Substitutions in an antibody Fv modelled against SdhE

The starting design is an antibody Fv set against helices and loops of the FAD assembly factor SdhE from Alphaproteobacteria. All structures and binding effects here are model predictions, not experimental findings.

Target sequence: MADSETHEDCPGRDVRLRRLKFRSWHRGIKEMDLILGHFADSALESLTDSELDQYEALIEVEDTVLYNWVTGRENVAPEHDTGLLTRIRTFNHMKGPLWQQ

Starting design: VH: QVQLVQSGAEVKKPGASVKVSCKASGYDITFHITNWMRQAPGQGLEWMGWIFAGLNAATYADKFQGRVTFTLDTSISTAYMELSRLRSDDTAVYYCARDDSDQGDTAFAYWGQGTLVTVSS VL: DVVMTQSPLSLPVTLGQPASISCRSSQSLDEFGEPARLHWYLQKPGQSPQLLIYLVSNRLSGVPDRFSGSGSGTDFTLKISRVEAEDVGVYYCMQDHRGLSTFGQGTKLEIK

The two are predicted to dock like this:
Amino acid sequence: MADSETHEDCPGRDVRLRRLKFRSWHRGIKEMDLILGHFADSALESLTDSELDQYEALIEVEDTVLYNWVTGRENVAPEHDTGLLTRIRTFNHMKGPLWQQ
Amino acid sequence: QVQLVQSGAEVKKPGASVKVSCKASGYDITFHITNWMRQAPGQGLEWMGWIFAGLNAATYADKFQGRVTFTLDTSISTAYMELSRLRSDDTAVYYCARDDSDQGDTAFAYWGQGTLVTVSS
Amino acid sequence: DVVMTQSPLSLPVTLGQPASISCRSSQSLDEFGEPARLHWYLQKPGQSPQLLIYLVSNRLSGVPDRFSGSGSGTDFTLKISRVEAEDVGVYYCMQDHRGLSTFGQGTKLEIK
């Protein structure tokens, strides 16, 4: 399968993941820190290299635009309308069962 | 202007619940984290947790897990904190605060005026 | 849980003199290449707390430049270069790493 790409522990993968987690937690507004940061801590290590490429492109989007996509206030641009973005939009970061009553 | 206005003081008996409101103006509460803190008489500030519509989530400090619930009514721009099974040591001033300022990545930049909740038998 | 410890808890100061408040965390607040999420608040008598300094050293607009913050790791300091009467109140440090906040116990600054 394409998502099971064979790759060795590249010297750069650990550095790449640390950088992406860092950037996810250091946005221009705290709301985006929490959205992207908690997603990154939970999911980033399990992404394929292709999914990491998608994530890198996504976090270059300006925070206001990205926030509007994640909350559904605006339609997602086609080049970012991916399964990865869907996972971010539906991620429950520190869910309490009380929210789902 | 960003403003948070809280409901008035409450007197409750042990075992009851209290629901404090926090009405936001000057911004859309669905796009900002609303935090809740409390301060017992003569004591320091204590963080209780936050609610954020953007994550469809609330986080509660461990001490309050299971007794506190945060909700939002976006139609009237109001956040709520409900604390149940009250005890005398829940007597405190309760505060809401909006997280970030327009000036950057801050924390608790705007505060409500506080709501005194007194729990006595 | 990150515990924040302030010292001193009581700080009498002569008008016009400097003041310094220490805040220590039970674990490092260092971020890889970014400022720690460490903030300072003043609660004047009878008022809600107000933000003074965010991310260690950034003054919120409107906060006088006699206030400054510094530090890294586990050790952080708020300094007031020349204390004025309006500076009376209780000062709190707070960390909010990953959206989980804890406050220090507070330092009561008084004019002696």

Numbering is sequential along each chain, and binder residues are marked heavy or light. Heavy Ile33, Trp50, Phe52 and Leu55 cover a patch around target Glu31, Leu34 and Ile35, while heavy Phe31 lies against target Tyr67 and Arg73. Heavy Asp99 and light Asp96 form salt bridges with target Lys30. Light Arg98 rests on target Trp25 and pairs with target Asp41, and CDR-L1 reaches target Phe22 and His26.

If the binder undergoes heavy F52K, its complex with the target is predicted to form far less readily. The phenylalanine in CDR-H2 sits against target Glu31, Ile35 and Tyr67, whereas the mutant has no reliable placement. Lysine could in principle pair with the glutamate, but probably cannot replace a ring in these partly hydrophobic surroundings. The starting design stays.

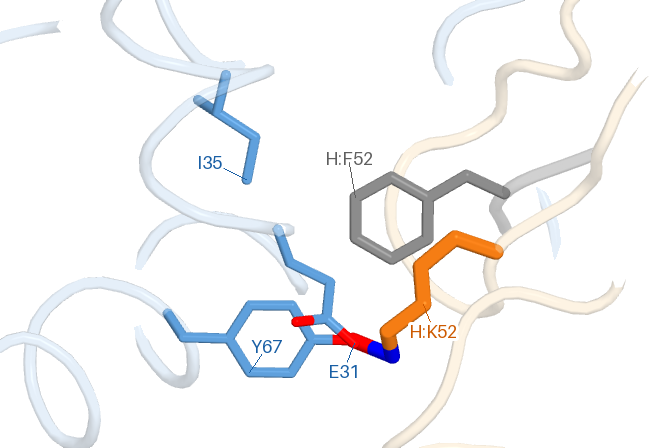
Heavy F52K beside target Glu31, Ile35 and Tyr67, with the old side chain gray, the new one orange and target residues blue. Throughout, dashed lines are the polar contacts of just the one model drawn; the text goes by what most predictions agree on, which may be fewer bonds.

In the light E31T mutant, the predicted interaction with the target is about the same. The CDR-L1 glutamate leans on target His26, which the shorter threonine only grazes. That contact seems to matter little here, and the substitution is not kept.

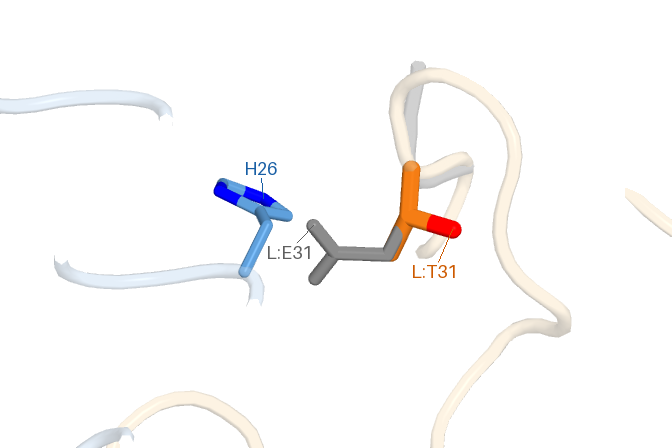
Light E31T near target His26, with the old binder laid onto the new pose.

With heavy H32K, heavy F52R and light R98Y, the computed affinity falls steeply. No dependable pose emerges to show what replaces the packing of heavy Phe52 or the salt bridge of light Arg98; heavy His32 has little contact to lose. A positive charge at heavy 52 is again suspect, though the effects cannot be separated. The starting design remains.

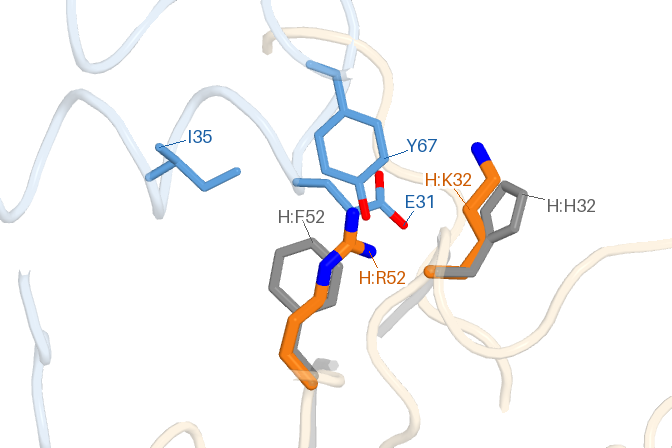
Heavy F52R and H32K laid onto the earlier design's pose, with target Glu31, Ile35 and Tyr67.

The thing to know about heavy F31N, heavy I33L and light F32N is that together they leave the modelled interaction about as strong. In CDR-H1, heavy Asn31 trades aromatic packing for a hydrogen bond to target Arg73, and heavy Leu33 holds target Glu31 and Leu34 but releases Lys30. Light Asn32 still meets target Phe22. New polar bonds, including one from heavy Thr30, may offset the lost packing and the lost salt bridge of light Arg98. None is kept.

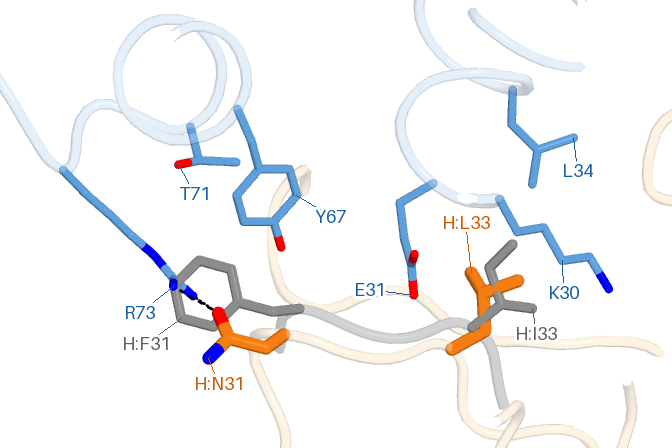
Heavy F31N and I33L with target Lys30, Glu31, Leu34, Tyr67, Thr71 and Arg73.

In simulations of the complex, the mutant with heavy H32K and G54V is predicted to bind more favorably than the best design so far. Heavy 32 only brushes target Glu31 with either side chain. In CDR-H2, glycine scarcely reaches target Thr71, while valine fits against both Thr71 and Ile35. The added nonpolar contact is a plausible cause, but the substitutions come as a pair and both are carried forward.

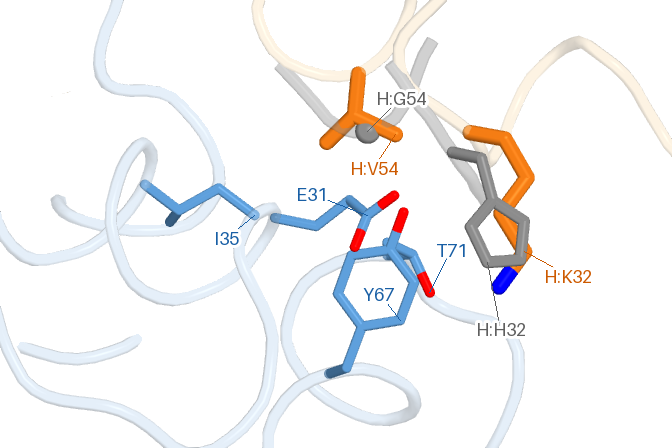
Heavy G54V and H32K with target Glu31, Ile35, Tyr67 and Thr71.

Relative to the best design so far, light G99W seems to disfavor complex formation in the model. The CDR-L3 glycine makes only glancing contact, while tryptophan spreads over target Trp25, Lys30, Asp33, Leu34 and His38. However, heavy Asp105 loses target Ile29 and light Glu31 loses target His26. The bulky ring may disturb the surrounding fit, and glycine stays.

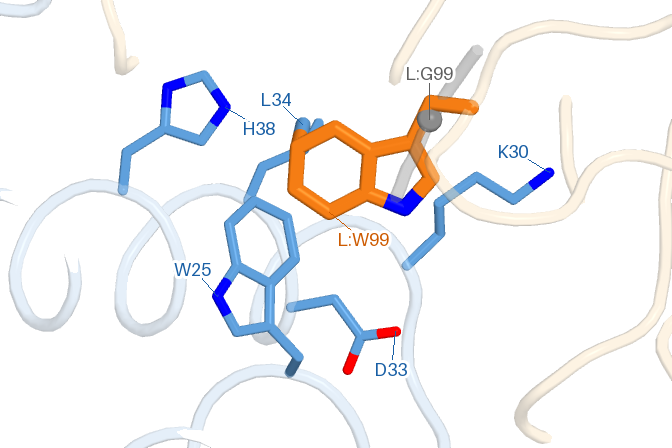
Light G99W with target Trp25, Lys30, Asp33, Leu34 and His38.

If the binder takes heavy W50K and light R37E, the complex is expected to form far less readily. Lysine gives up the tryptophan's hold on target Leu34. In CDR-L1, light Arg37 pairs with target Asp33 in the best design so far; glutamate bridges to target Lys30 instead, but puts a like charge beside that aspartate. Heavy Asp99 also loses its salt bridge. Both packing and charge pairing probably suffer, and neither substitution is kept.

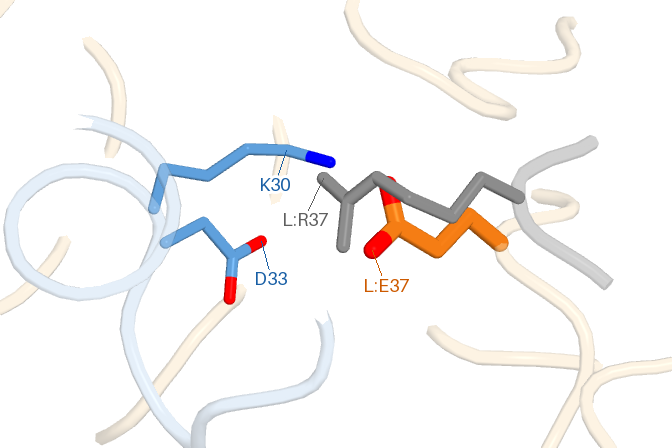
Light R37E with target Lys30 and Asp33.

In the mutant with heavy F31I, heavy I33K and light R37Y, the predicted interaction is greatly weakened. The original residues engage target Tyr67, Leu34 and Asp33, respectively, among others, and the mutant cannot be placed with confidence. Lysine at heavy 33 would bring positive charge close to target Lys30 and hydrophobic Leu34, which is one possible cause. The set is dropped.

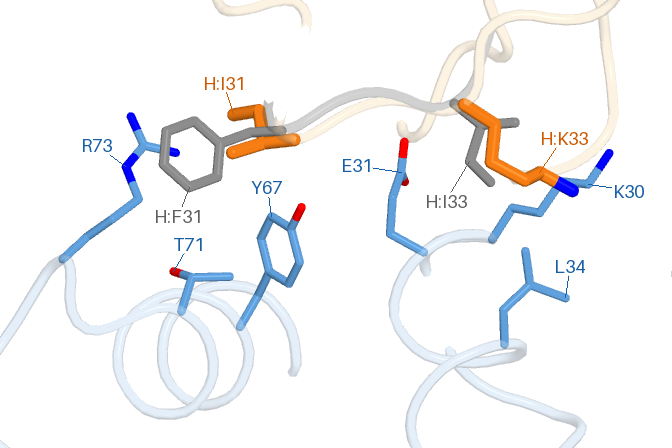
Heavy F31I and I33K laid onto the earlier design's pose, with target Lys30, Glu31, Leu34, Tyr67, Thr71 and Arg73.

With heavy N56Y, the computed affinity stays about where it is. The CDR-H2 asparagine skims the target's C-terminal loop, and tyrosine settles onto Met94 and Trp99 there. Contacts lost by heavy Asp105 and light Phe32 may cancel that gain. Asparagine stays.

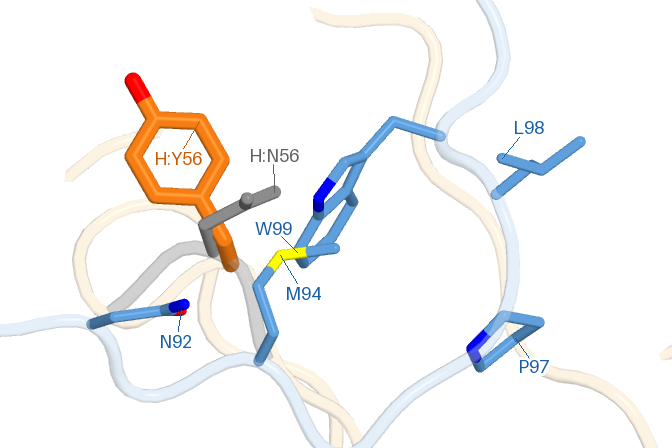
Heavy N56Y with target Asn92, Met94, Pro97, Leu98 and Trp99.

The thing to know about heavy S101Q is that it strengthens the predicted interaction. The CDR-H3 serine has no lasting contact, while glutamine lies along target Ile29 and hydrogen-bonds to target Glu31. Its longer reach and neutral amide appear to suit this mixed surface, even though heavy Asp99 and Asp105 give up some contact. It is carried forward.

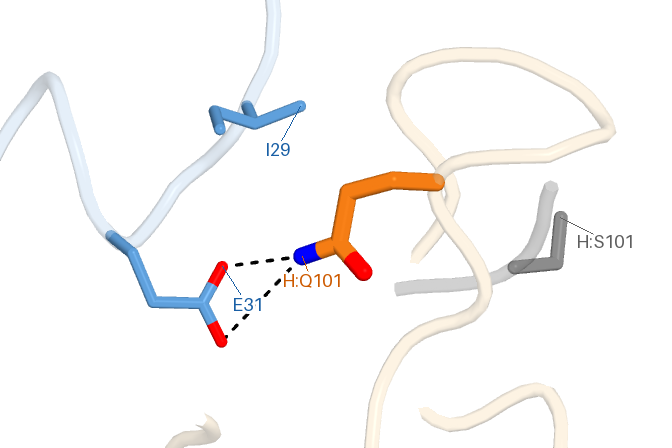
Heavy S101Q with target Ile29 and Glu31, the old binder laid onto the new pose.

In simulations, the mutant with heavy A57Y and F108Y is computed to bind less favorably than the best design so far. Heavy 57 in CDR-H2 goes from grazing target Trp99 to resting on target Met94, and heavy 108 in CDR-H3 remains at the fringe of target Lys30. Heavy Val54 loses target Ile35, which may outweigh the new contact. Neither is kept.

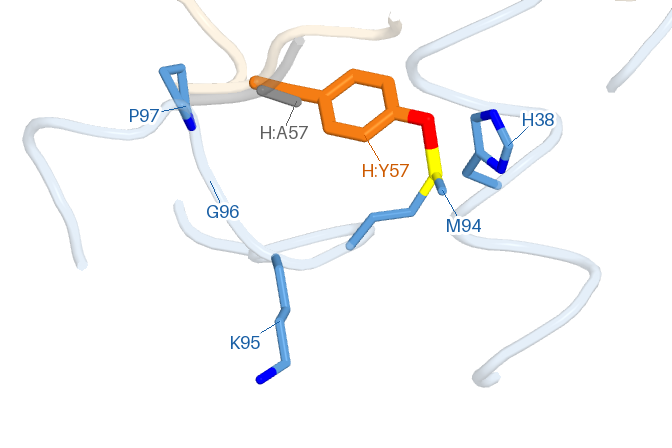
Heavy A57Y with target His38, Met94, Lys95, Gly96 and Pro97.

Relative to the best design so far, heavy Q101Y with light E31D seems to leave modelled complex formation unaffected. Tyrosine retains the contact with target Ile29 but not the hydrogen bond to target Glu31, so that bond may be dispensable. Light Asp31 hydrogen-bonds to target His26, as the glutamate does in this design. The pair is not adopted.

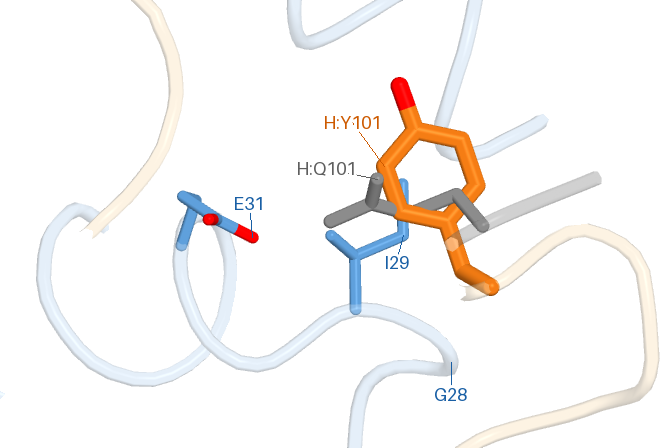
Heavy Q101Y with target Gly28, Ile29 and Glu31.

If the binder undergoes heavy F31L and F52Y, the complex is predicted to form less readily. Heavy Leu31 keeps a backbone hydrogen bond to target Tyr67 but no longer packs against it. Heavy Tyr52 hydrogen-bonds to the same tyrosine in place of packing, and leaves target Ile35. Heavy Ile33 also loses target Leu34, suggesting a looser hydrophobic patch. Both phenylalanines stay.

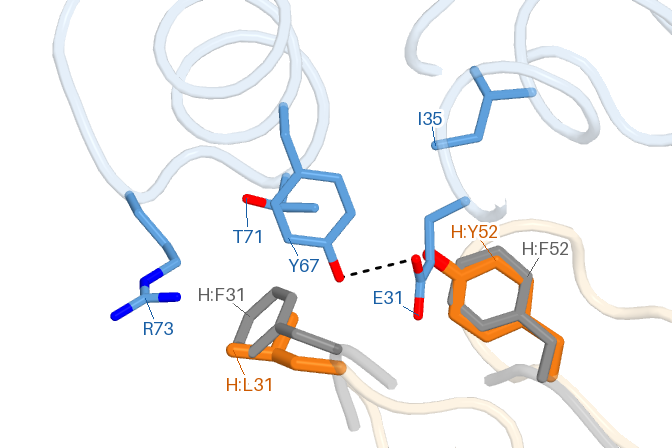
Heavy F31L and F52Y with target Glu31, Ile35, Tyr67, Thr71 and Arg73.

In the mutant with light R37P, D96A and R98K, the computed interaction is much weaker. Proline and alanine make no persistent contact, and lysine only skirts target Lys30. The light chain's salt bridges to target Lys30 and Asp41 disappear, along with its packing against target Trp25, and the pose shifts. Losing this network probably costs more than removing light Arg37's like charge near target Lys30 could repay. None is kept.

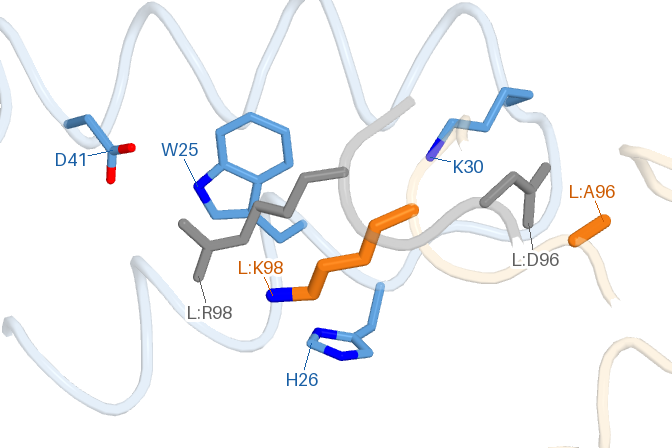
Light R98K and D96A with target Trp25, His26, Lys30 and Asp41.

With heavy D105F, the predicted affinity is about unchanged. The CDR-H3 aspartate touches target Gly28 but lies near the like-charged target Asp33. Phenylalanine removes that charge and covers target Gly28, Ile29 and Lys30. Elsewhere, heavy Lys32 gains a salt bridge, heavy Asp99 loses one and heavy Gln101 loses its hydrogen bond, so the changes may balance. The substitution is set aside.

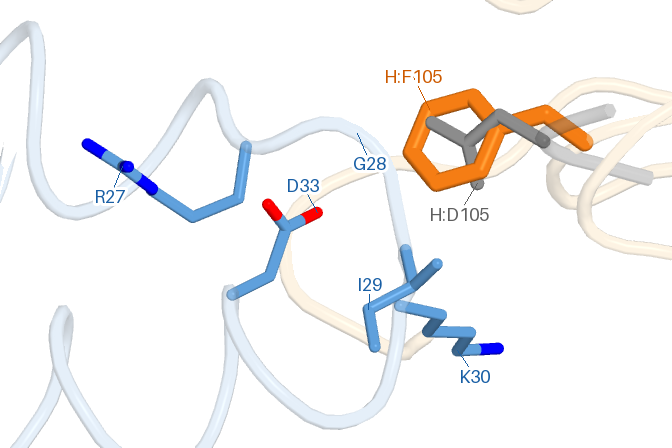
Heavy D105F with target Arg27, Gly28, Ile29, Lys30 and Asp33.

The point about heavy K32H, a return to the starting residue, is that it strengthens the modelled interaction. Both side chains hardly reach target Glu31 and Tyr67, so their own contacts do not explain this. The effect may be indirect, since heavy Gln101 and Asp105 gain contact. Histidine is carried forward, and the result suggests that heavy G54V supplies the benefit in the earlier pair.

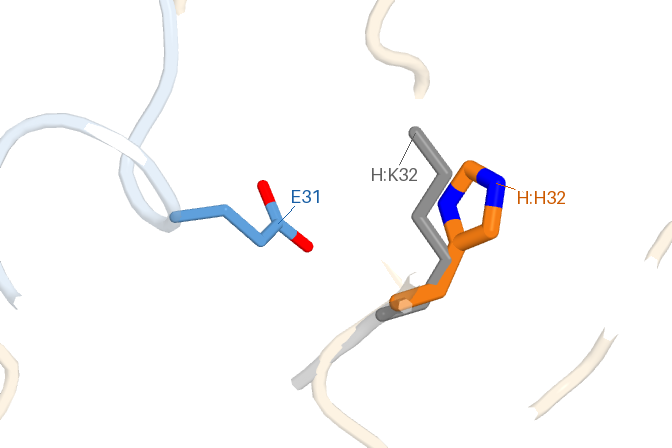
Heavy K32H near target Glu31.

In simulations, the mutant with heavy D105I, light D96N and light H97D is predicted to bind more favorably than the best design so far. Heavy Ile105 gives up the aspartate's contacts with target Gly28 to Lys30, but also its charge near target Asp33. In CDR-L3, light Asn96 exchanges a salt bridge for a backbone hydrogen bond to target Lys30, and light Asp97 hydrogen-bonds to target His26, where the histidine has no firm partner. The pose shifts, bringing heavy Thr106 onto target Ile29 and Lys30. Redistributed charge may allow a better fit, though no single substitution can be credited. All are kept.

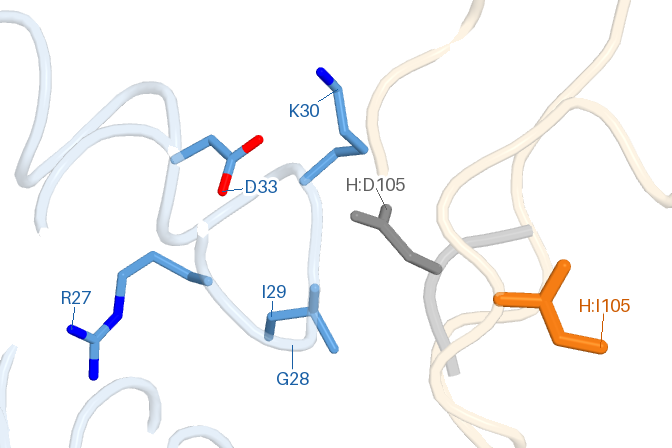
Heavy D105I with target Arg27, Gly28, Ile29, Lys30 and Asp33.

Relative to the best design so far, heavy F52Y, heavy Q101V and light G99N together seem to disfavor the modelled complex. Heavy Tyr52 keeps its packing and adds target Ile35 and a hydrogen bond to target Tyr67. Light Asn99, unlike the glycine, bonds to target His38. Heavy Val101 holds target Ile29 but loses Tyr67 and Glu31. Its shorter reach, or the cost of burying new polar groups, may be responsible; the contacts do not settle it. The set is dropped.

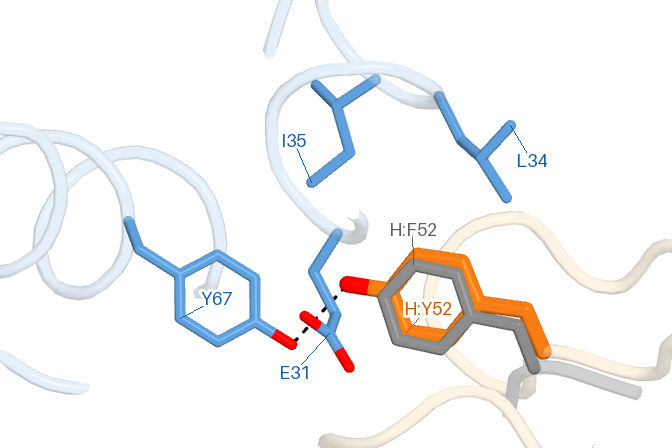
Heavy F52Y with target Glu31, Leu34, Ile35 and Tyr67.

The best design overall carries heavy G54V, S101Q and D105I with light D96N and H97D. It is predicted to bind far more favorably than the start, and its interface is modelled with confidence.

Final design: VH: QVQLVQSGAEVKKPGASVKVSCKASGYDITFHITNWMRQAPGQGLEWMGWIFAVLNAATYADKFQGRVTFTLDTSISTAYMELSRLRSDDTAVYYCARDDQDQGITAFAYWGQGTLVTVSS VL: DVVMTQSPLSLPVTLGQPASISCRSSQSLDEFGEPARLHWYLQKPGQSPQLLIYLVSNRLSGVPDRFSGSGSGTDFTLKISRVEAEDVGVYYCMQNDRGLSTFGQGTKLEIK

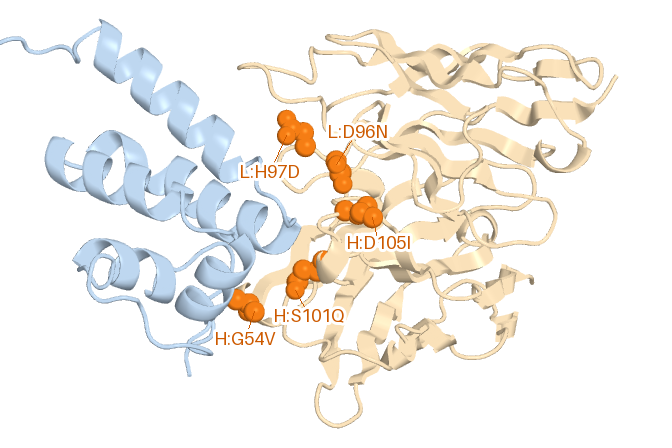
The whole final complex, with the target pale blue, the binder pale orange and side chains that differ from the start as orange spheres.

The predictions favor a hydrophobic heavy-chain surface over target Leu34, Tyr67 and Thr71, built from heavy Phe31, Ile33, Trp50, Phe52 and Leu55, with a small branched side chain at heavy 54. Heavy 31 and 33 have some latitude, accepting asparagine and leucine in one combination. Phenylalanine looks safest at heavy 52, since both mutants containing tyrosine there fare worse, albeit with other changes. Heavy 101 appears to want a long neutral side chain that reaches target Ile29, such as glutamine or perhaps tyrosine.

On the light chain, the favored arrangement is polar: light Arg37 pairs with target Asp33, and light Arg98 with target Asp41 while lying on target Trp25. Light Asn96 and Asp97, hydrogen-bonded to target Lys30 and His26, are favored together with an uncharged heavy 105, so a salt bridge to target Lys30 does not seem essential.

The predictions argue against lysine at heavy 52 and tryptophan at light 99. Less directly, they also argue against positive charge at heavy 32, 33 or 50, and against replacing light Arg37 and Arg98. Extra bulk at the edge brings no computed gain when it comes at the expense of contacts already in place.